# An antibody Fv against a four-helix bundle protein

A lysine lies at the heart of this site, held by acidic side chains from the antibody's heavy chain. It belongs to a four-helix bundle protein from Candidatus Amesbacteria, and the target sequence may be one domain of that protein.

Target: MNKKVFTNQLLRSTTSIGANFEEATESQTGKDVIYKLSVVKKEAKENLYWLDLISEAFPVLKVNCATLLQENVELIRIFASIISKKKANLNY

Starting design: VH: EVQLVESGGGLVQPGGSLRLSCAASGFKIWYPDIHWVRQAPGKGLEWVASIEIIVGETSYADSVKGRFTISADTSKNTAYLQMNSLRAEDTAVYYCAREMFSGGSDHGGDGFDYWGQGTLVTVSS VL: DIQMTQSPSSLSASVGDRVTITCRASQSIYNYLAWYQQKPGKAPKLLIYSASSLQSGVPSRFSGSRSGTDFTLTISSLQPEDFATYYCQQLYGDVFTFGQGTKVEIK

The two are predicted to dock like this:
């Protein structure tokens, strides 16, 4: 499989996360924030998929991909925590 | 090749318990959300439970909340549905499914792209 | 919970017909909707995800669309293998509700 195809998919995924996070911070309602952060979380999980594929296709990159996988997992957990807090606040 | 195989179905009396297994191959269950969906004989699909393993979050349909527990063991690449206090209305074929980018698709995660064959649970006196 | 009202519950059609099935969500679910095909004795098969995206390996005669909370599955020219039951599903909330199904039968 072409290394450029994997790199382009990862770049697209990472760029989309940044754009959607910025959009979420501009939202005017709690429900809109929850929706937009849920999109951001889903895109971060897409990064995990591509990083796993890259690490399997190119074993020389495995250590570097493992580091990025861990950072992505931490981001996903942060987003989930923010979403959960926002949902709890809306139930007041 | 992506595959999900359910097991553990059978005949059980009301009030009894049963544990279903969903063995995955061709992918790591850690990445996608894993779901259980049931279908009573001659009826439609009913979503039962989900687990997001990365975050450790679970969700349940009201009809099973407090009685069913979804879990996973990543070392065995297997998800489970522990069903307690079973009732006649729990009689159904139980499917496990994944919510992820489909194997050949560039975009996924908004549908259940792979399903197991189902396992029959019959709750009868 | 988000309710999905699917219609019709059944329909009869001939090979070559254009078939339309609708689902209405009880609140906004954005594009978090999937369509499935199920044949007797088989697990459901994903057709459409994200309201309008065609799943890999699914024939191009299948399409999905959204207008607000109204979602439509269209089969442009019905084939013999398309006689089945179809379900919509919302994936926006914490509970992933299915429509009640639409059985497509041969006329």
């Amino acid at each position: 499989m072409n290394k450029k195809v994997f790199t382009n998919q990862l770049l697209r995924s990472t760029t989309s996360i940044g754009a959607n996070f910025e959009e979420a911070t501009e939202s005017q309602t709690g429900k809109d924030v929850i929706y937009k952060l849920s999109v951001v979380k889903k895109e971060a999980k897409e990064n995990l998929y591509w990083l796993d594929l890259i690490s399997e296709a190119f074993p020389v990159l495995k250590v570097n991909c493992a580091t990025l996988l861990q950072e992505n997992v931490e981001l996903i957990r942060i987003f989930a925590s923010i979403i959960s807090k926002k949902k709890a606040n809306l139930n007041y | 090749e992506v595959q999900l195989v359910e097991s553990g179905g059978g005949l059980v009396q009301p009030g009894g318990s049963l544990r279903l297994s969903c063995a995955a191959s061709g992918f790591k269950i850690w990445y996608p959300d894993i779901h259980w969906v049931r279908q009573a004989p001659g009826k439609g699909l009913e979503w039962v439970a989900s687990i997001e393993i990365i975050v450790g979050e679970t969700s349940y349909a009201d009809s099973v909340k407090g009685r069913f527990t979804i879990s996973a063991d990543t070392s065995k690449n297997t998800a489970y549905l522990q069903m307690n206090s079973l009732r006649a209305e729990d009689t159904a074929v139980y499917y496990c499914a994944r919510e992820m980018f489909s194997g050949g698709s560039d975009h996924g995660g908004d549908g259940f792209d792979y399903w197991g064959q189902g396992t029959l649970v019959t709750v009868s006196s | 919970d988000i309710q999905m009202t699917q219609s019709p519950s059944s329909l009869s059609a001939s090979v070559g017909d254009r078939v339309t099935i609708t689902c209405r969500a009880s609140q906004s679910i954005y594009n978090y909707l999937a369509w499935y095909q199920q044949k007797p004795g088989k697990a459901p098969k994903l057709l459409i995800y994200s309201a309008s995206s065609l799943q890999s390996g699914v024939p191009s005669r299948f399409s999905g669309s959204r207008s607000g909370t109204d979602f439509t599955l269209t089969i442009s020219s019905l084939q013999p293998e398309d006689f089945a039951t179809y379900y919509c599903q919302q994936l926006y909330g914490d509970v992933f509700t299915f429509g009640q199904g639409t059985k497509v039968e041969i006329k």

All structures and outcomes described here are computed, not measured. Numbering runs sequentially along each chain. Antibody residues are marked heavy or light, and unmarked residues belong to the target.

## The heavy-chain hydrophobic contacts

Trial 1 combines heavy I54A and D106Y. Heavy Ile54 rests against Lys45 and Ile76, while heavy Asp106 has no stable partner. Predicted binding is impaired. The new tyrosine reaches Val39 and Lys42, but the alanine only grazes the target, so lost hydrophobic bulk may outweigh that gain.

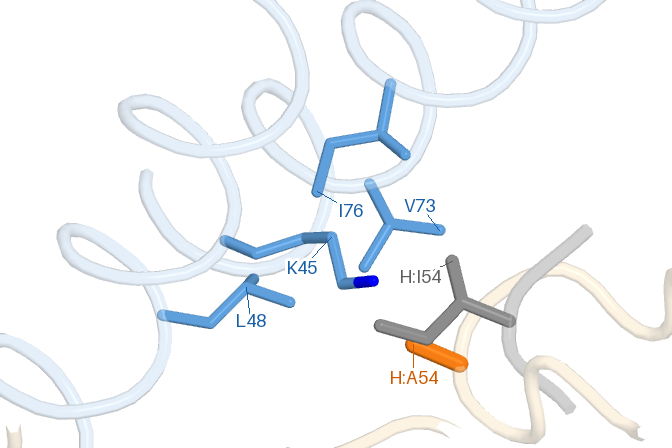
Heavy I54A near Lys45, Leu48, Val73 and Ile76, with the old side chain gray, the new one orange and target residues blue. Each close-up shows one of several predicted models, with close polar atoms joined by dashes; the text counts only contacts that most of the models share.

Trial 2 makes heavy Y31W with light Y30N and Y92V. Heavy Tyr31 and light Tyr30 hydrogen-bond to Asp52 and Asp32, respectively, and light Tyr92 skims Lys31 and Tyr35. The variant is predicted to perform worse than the best design so far. The tryptophan adds contact with Tyr49, but both hydrogen bonds disappear, perhaps contributing to a shift in the antibody's position.

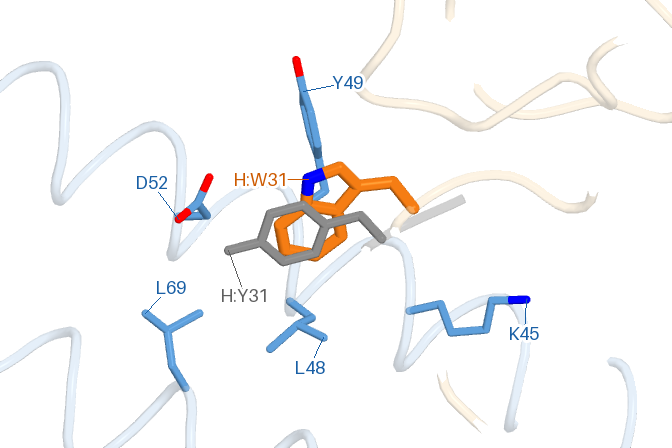
Heavy Y31W near Leu48, Tyr49 and Asp52.

Trial 3 pairs heavy I54D, at the Ile76 contact, with light Y30F, which removes a hydroxyl from the ring lying against Tyr35. The pair is expected to weaken binding. The complex cannot be placed reliably; a charge among hydrophobic side chains is a plausible cause.

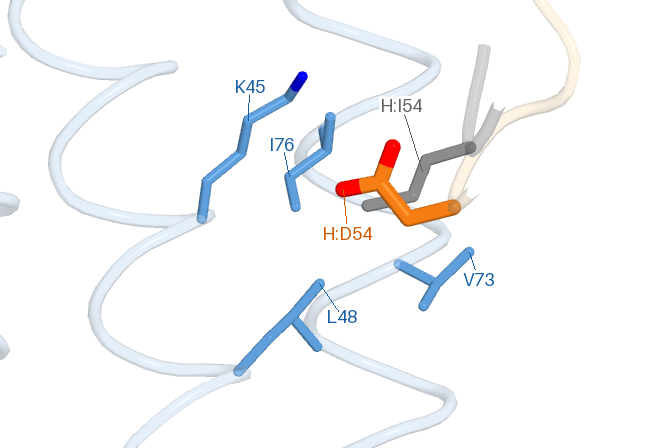
Heavy I54D near Lys45, Leu48, Val73 and Ile76.

## The light chain around Tyr35

Trial 4 tries light Y30F with light N31F, replacing an asparagine that just brushes Tyr35. Predicted binding is preserved. Light Phe30 lies against Lys31, Asp32 and Tyr35, while light Phe31 stays peripheral. The hydroxyl seems dispensable here, which points toward heavy I54D as the problem in trial 3.

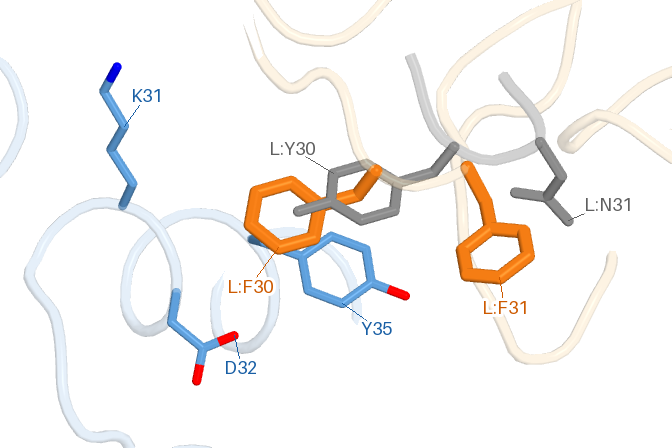
Light Y30F and N31F near Lys31, Asp32 and Tyr35.

Trial 5 removes the same ring through light Y30T and adds heavy E57D, at a residue in marginal contact with Ala80. The variant is modelled as on par with the best design so far. The threonine still meets Tyr35, suggesting that a ring is not essential, and the aspartate finds no lasting partner.

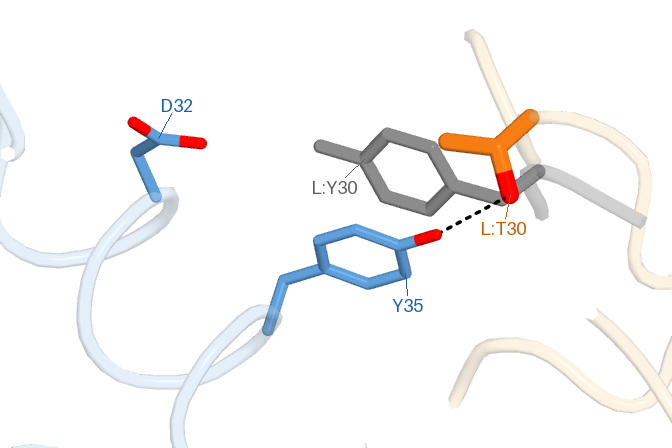
Light Y30T near Asp32 and Tyr35.

Trial 6 combines light Y30I with heavy V55I, whose valine touches Ile76 and Ala80. These swaps are expected to leave binding as is. Light Ile30 contacts Lys31 and Tyr35, and heavy Ile55 contacts Ile76 and Arg77, apparently trading one adequate fit for another. The starting design remains the best so far.

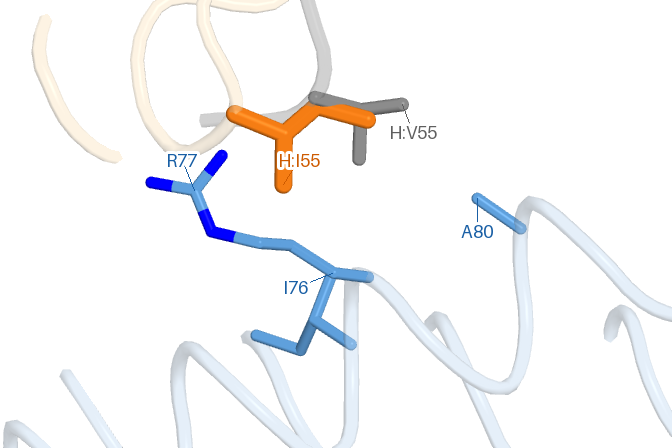
Heavy V55I near Ile76, Arg77 and Ala80.

## The central lysines and their neighbours

Trial 7 makes heavy E52D and G108A. The glutamate forms salt bridges with Lys41 and Lys45, and the glycine has no consistent contact. Predicted binding is improved, and both swaps are carried forward. The shorter aspartate keeps both bridges, and the alanine grazes Val39. Heavy Lys28 and Trp30 settle against Tyr49, while heavy Tyr31 moves from Leu48 and Asp52 toward Glu46. This reseating may help, but neither swap can be credited alone.

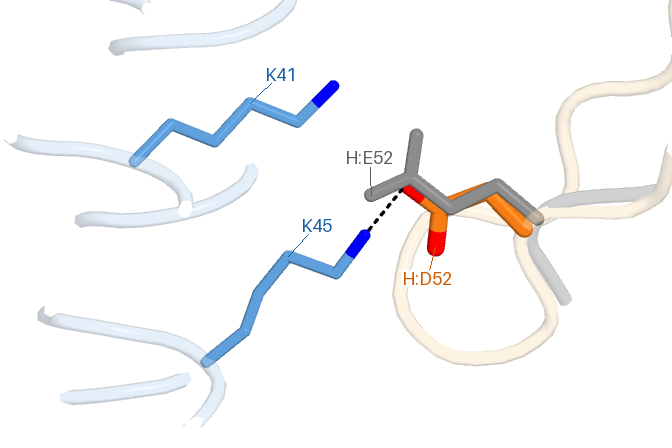
Heavy E52D near Lys41 and Lys45.

Trial 8 introduces heavy E99H and G103F with light Y30W. Heavy Glu99 pairs with Lys42, the heavy Gly103 backbone bonds to Glu46, and light Tyr30 bonds to Lys31 and Asp32. The variant is predicted to fall behind the best design so far. The new phenylalanine and tryptophan both touch the target, but probably cannot make up for the lost salt bridge and hydrogen bonds.

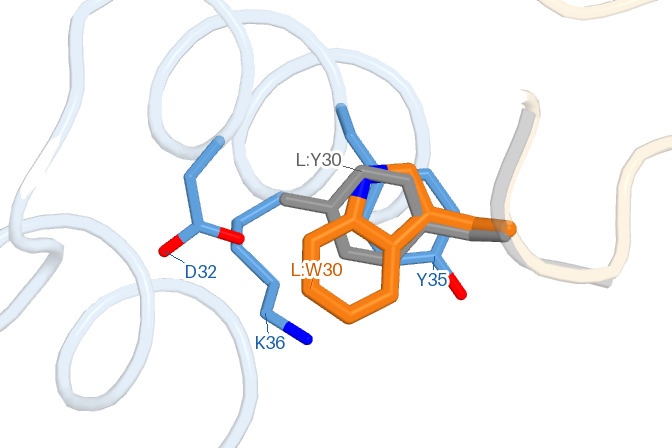
Light Y30W near Asp32, Tyr35 and Lys36, with the old binder overlaid on the new pose.

Trial 9 pairs heavy D33E and S102D. The aspartate bridges to Lys45, and the serine hydrogen-bonds to Glu46. The swaps are expected to weaken binding. Neither replacement keeps those interactions. Charge alone seems insufficient at heavy position 33, and the new aspartate may be repelled by Glu46.

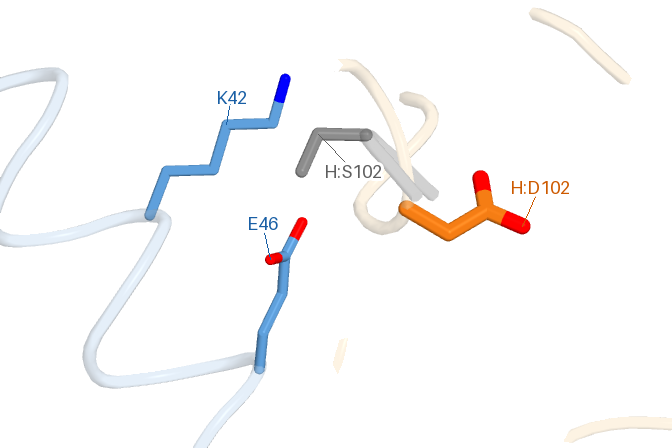
Heavy S102D near Lys42 and Glu46.

Trial 10 makes heavy Y31R and D110L. The tyrosine now spans Lys42, Lys45, Glu46 and Tyr49, and the aspartate pairs with Lys42. Computed binding is impaired. The arginine bridges to Asp52, but heavy Lys28 loses its bridges to Asp52 and Glu56, and the leucine makes no stable contact. The new charge pair probably costs more than it supplies.

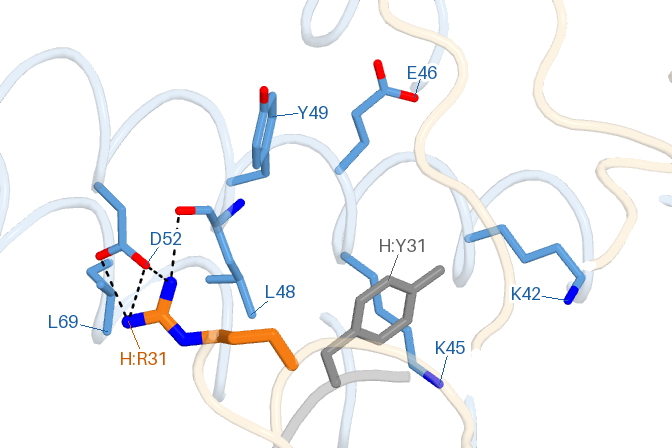
Heavy Y31R near Glu46, Leu48, Tyr49 and Asp52.

Trial 11 combines heavy D52S and S102G, replacing partners of Lys41 and Lys45 and of Glu46, respectively. The variant is predicted to perform far worse than the best design so far. No dependable model of the complex emerges, plausibly because both polar anchors go at once.

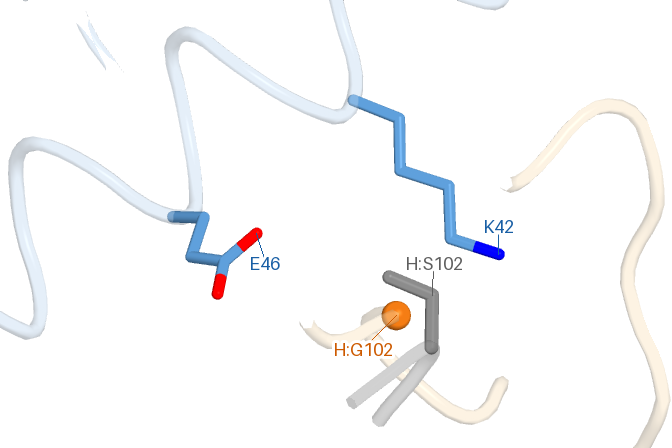
Heavy S102G near Lys42 and Glu46.

Trial 12 makes heavy K28E and Y31G, changing the lysine that bridges to Asp52 and Glu56 and the tyrosine beside Tyr49. The pair is expected to weaken binding. The glutamate still touches Tyr49 but forms no salt bridge, and the glycine hardly reaches the target. Charge reversal and the missing ring could each contribute.

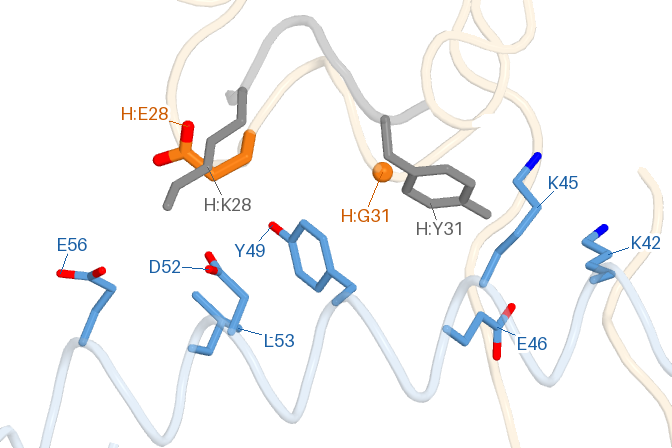
Heavy Y31G and K28E near Glu46, Tyr49, Asp52 and Glu56.

Trial 13 combines heavy Y31K and D52W with light Y30D, altering contacts to Glu46, to Lys41 and Lys45, and to Asp32, respectively. Predicted binding is severely impaired, and the antibody's placement is uncertain. As in trial 11, the acid at heavy position 52 is gone, although the other swaps may share the blame.

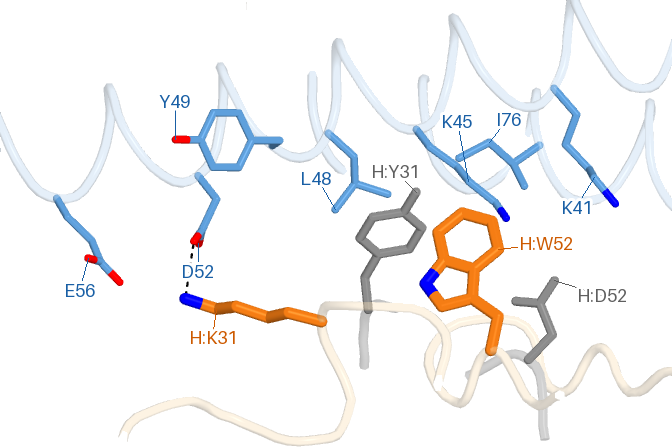
Heavy Y31K and D52W near Lys41, Lys45, Tyr49 and Asp52.

## The aromatic patches and surrounding loops

Trial 14 pairs heavy A108W with light Y30H. The alanine skims Val39, and the tyrosine bonds to Lys31 and Asp32. The variant is modelled as worse than the best design so far. The antibody shifts, the histidine keeps only the Tyr35 contact, and the tryptophan scarcely meets Glu46, perhaps being too bulky to fit near Val39.

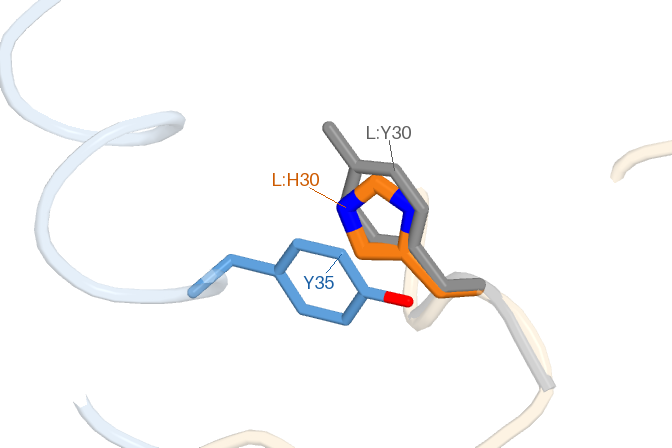
Light Y30H near Tyr35, with the old binder overlaid on the new pose.

Trial 15 makes heavy E57P and light Y92I. The glutamate grazes Lys41 and Ala80, and the tyrosine leans on Ile34. These swaps are expected to weaken binding sharply. Neither new residue holds a contact, and the antibody moves. Such modest contacts do not explain the size of the loss; proline may distort CDR-H2.

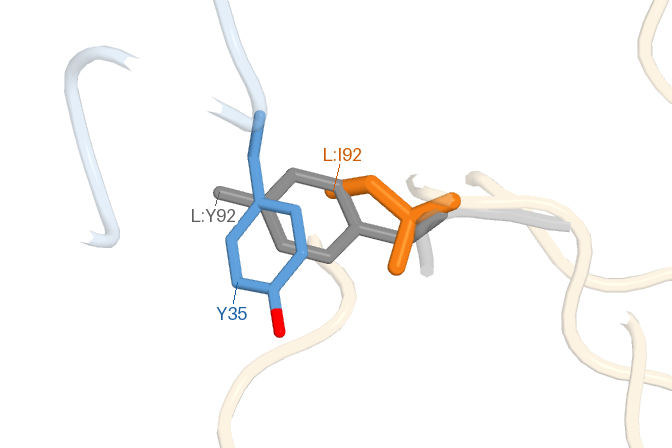
Light Y92I near Tyr35, with the old binder overlaid on the new pose.

Trial 16 combines heavy Y31E, at the ring bonded to Glu46, with heavy H107F, whose histidine touches Val39. Predicted binding is impaired. The phenylalanine only brushes Val39, while the glutamate contacts Tyr49 but sits close to Asp52, where like charges probably repel.

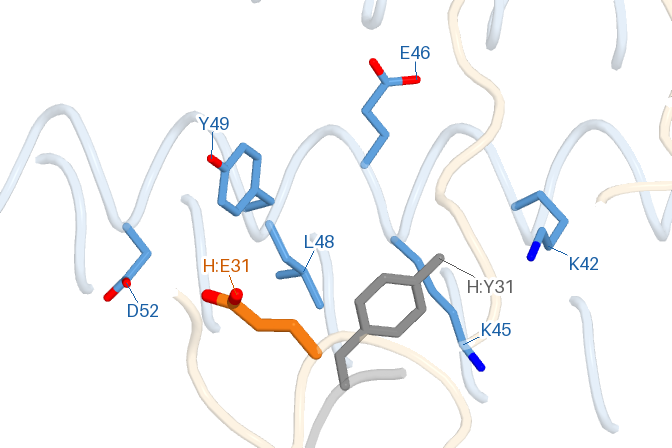
Heavy Y31E near Glu46, Tyr49 and Asp52.

Trial 17 introduces heavy P32F with light Y32D and F96A. Only light Tyr32 has steady target contacts, with Tyr35 and Ser38. The variant is predicted to outperform the best design so far, and all three swaps are kept. Heavy Phe32 meets Tyr49 as heavy Lys28 and Trp30 leave it, and heavy Tyr31 returns to Leu48 and Asp52. Light Asp32 hydrogen-bonds to Tyr35, while light Ala96 makes no stable contact. The new ring pairing may help, though its effect is not isolated.

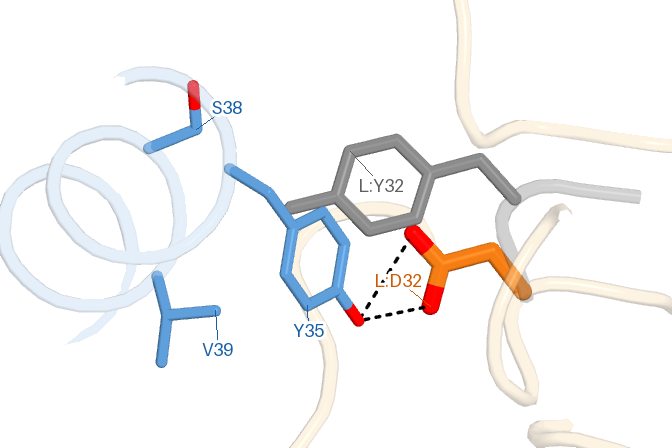
Light Y32D near Tyr35, Ser38 and Val39.

Trial 18 makes heavy W30F and H107S. The tryptophan now rests on Leu48 and Val73, and the histidine skims Tyr35 and Val39. The pair is expected to improve binding and is retained. The phenylalanine keeps Val73, the serine remains peripheral, and heavy Glu57 loses a salt bridge to Lys41. The contacts offer no clear explanation for the gain.

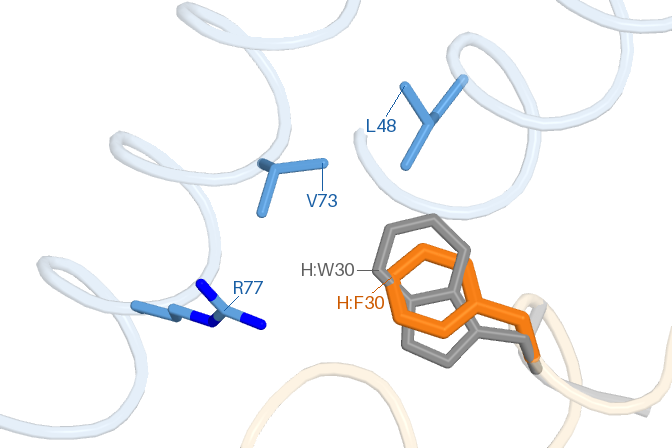
Heavy W30F near Leu48, Val73 and Arg77.

## The interface as a whole

The design from trial 18 is the best overall, with a confidently modelled interface and predicted binding far better than at the start. It carries heavy W30F, P32F, E52D, H107S and G108A, and light Y32D and F96A.

Final design: VH: EVQLVESGGGLVQPGGSLRLSCAASGFKIFYFDIHWVRQAPGKGLEWVASIDIIVGETSYADSVKGRFTISADTSKNTAYLQMNSLRAEDTAVYYCAREMFSGGSDSAGDGFDYWGQGTLVTVSS VL: DIQMTQSPSSLSASVGDRVTITCRASQSIYNDLAWYQQKPGKAPKLLIYSASSLQSGVPSRFSGSRSGTDFTLTISSLQPEDFATYYCQQLYGDVATFGQGTKVEIK

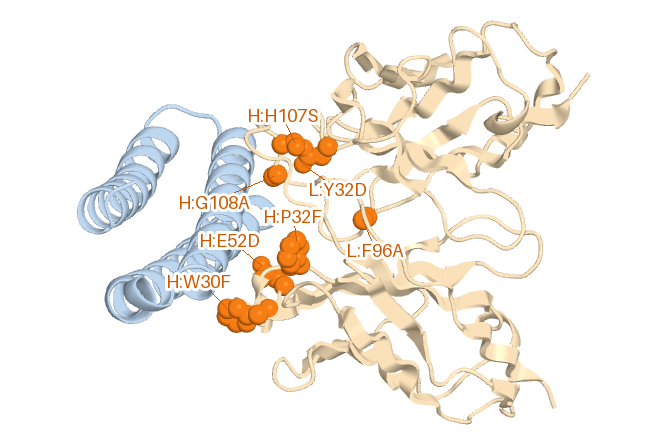
The final complex, with the target pale blue, the binder pale orange and side chains that differ from the start as orange spheres.

The predictions favor acids facing the target's lysines: heavy Asp33 and Asp52 at Lys45, the latter also at Lys41, heavy Glu99 and Asp110 at Lys42, and light Asp94 at Lys87. Heavy Lys28 supplies the opposite charge for Asp52 and Glu56.

They also favor rings around Tyr49, provided by heavy Tyr31, Phe32 and Phe101, and hydrophobic side chains at heavy positions 30, 54 and 55 against Val73, Ile76 and Ala80. Small residues suit heavy positions 107 and 108, with Ala108 lying against Tyr35, Ser38 and Val39. Light Tyr30, Asp32 and Tyr92 surround Tyr35, and light position 30 tolerated phenylalanine, threonine or isoleucine in the starting design.

Because every trial combines swaps, individual causes remain inferences. With that caveat, the predictions argue against removing the lysines' acidic partners, placing acids beside Glu46 or the target's Asp52, replacing heavy Tyr31, shrinking or charging heavy Ile54, and putting proline at heavy position 57.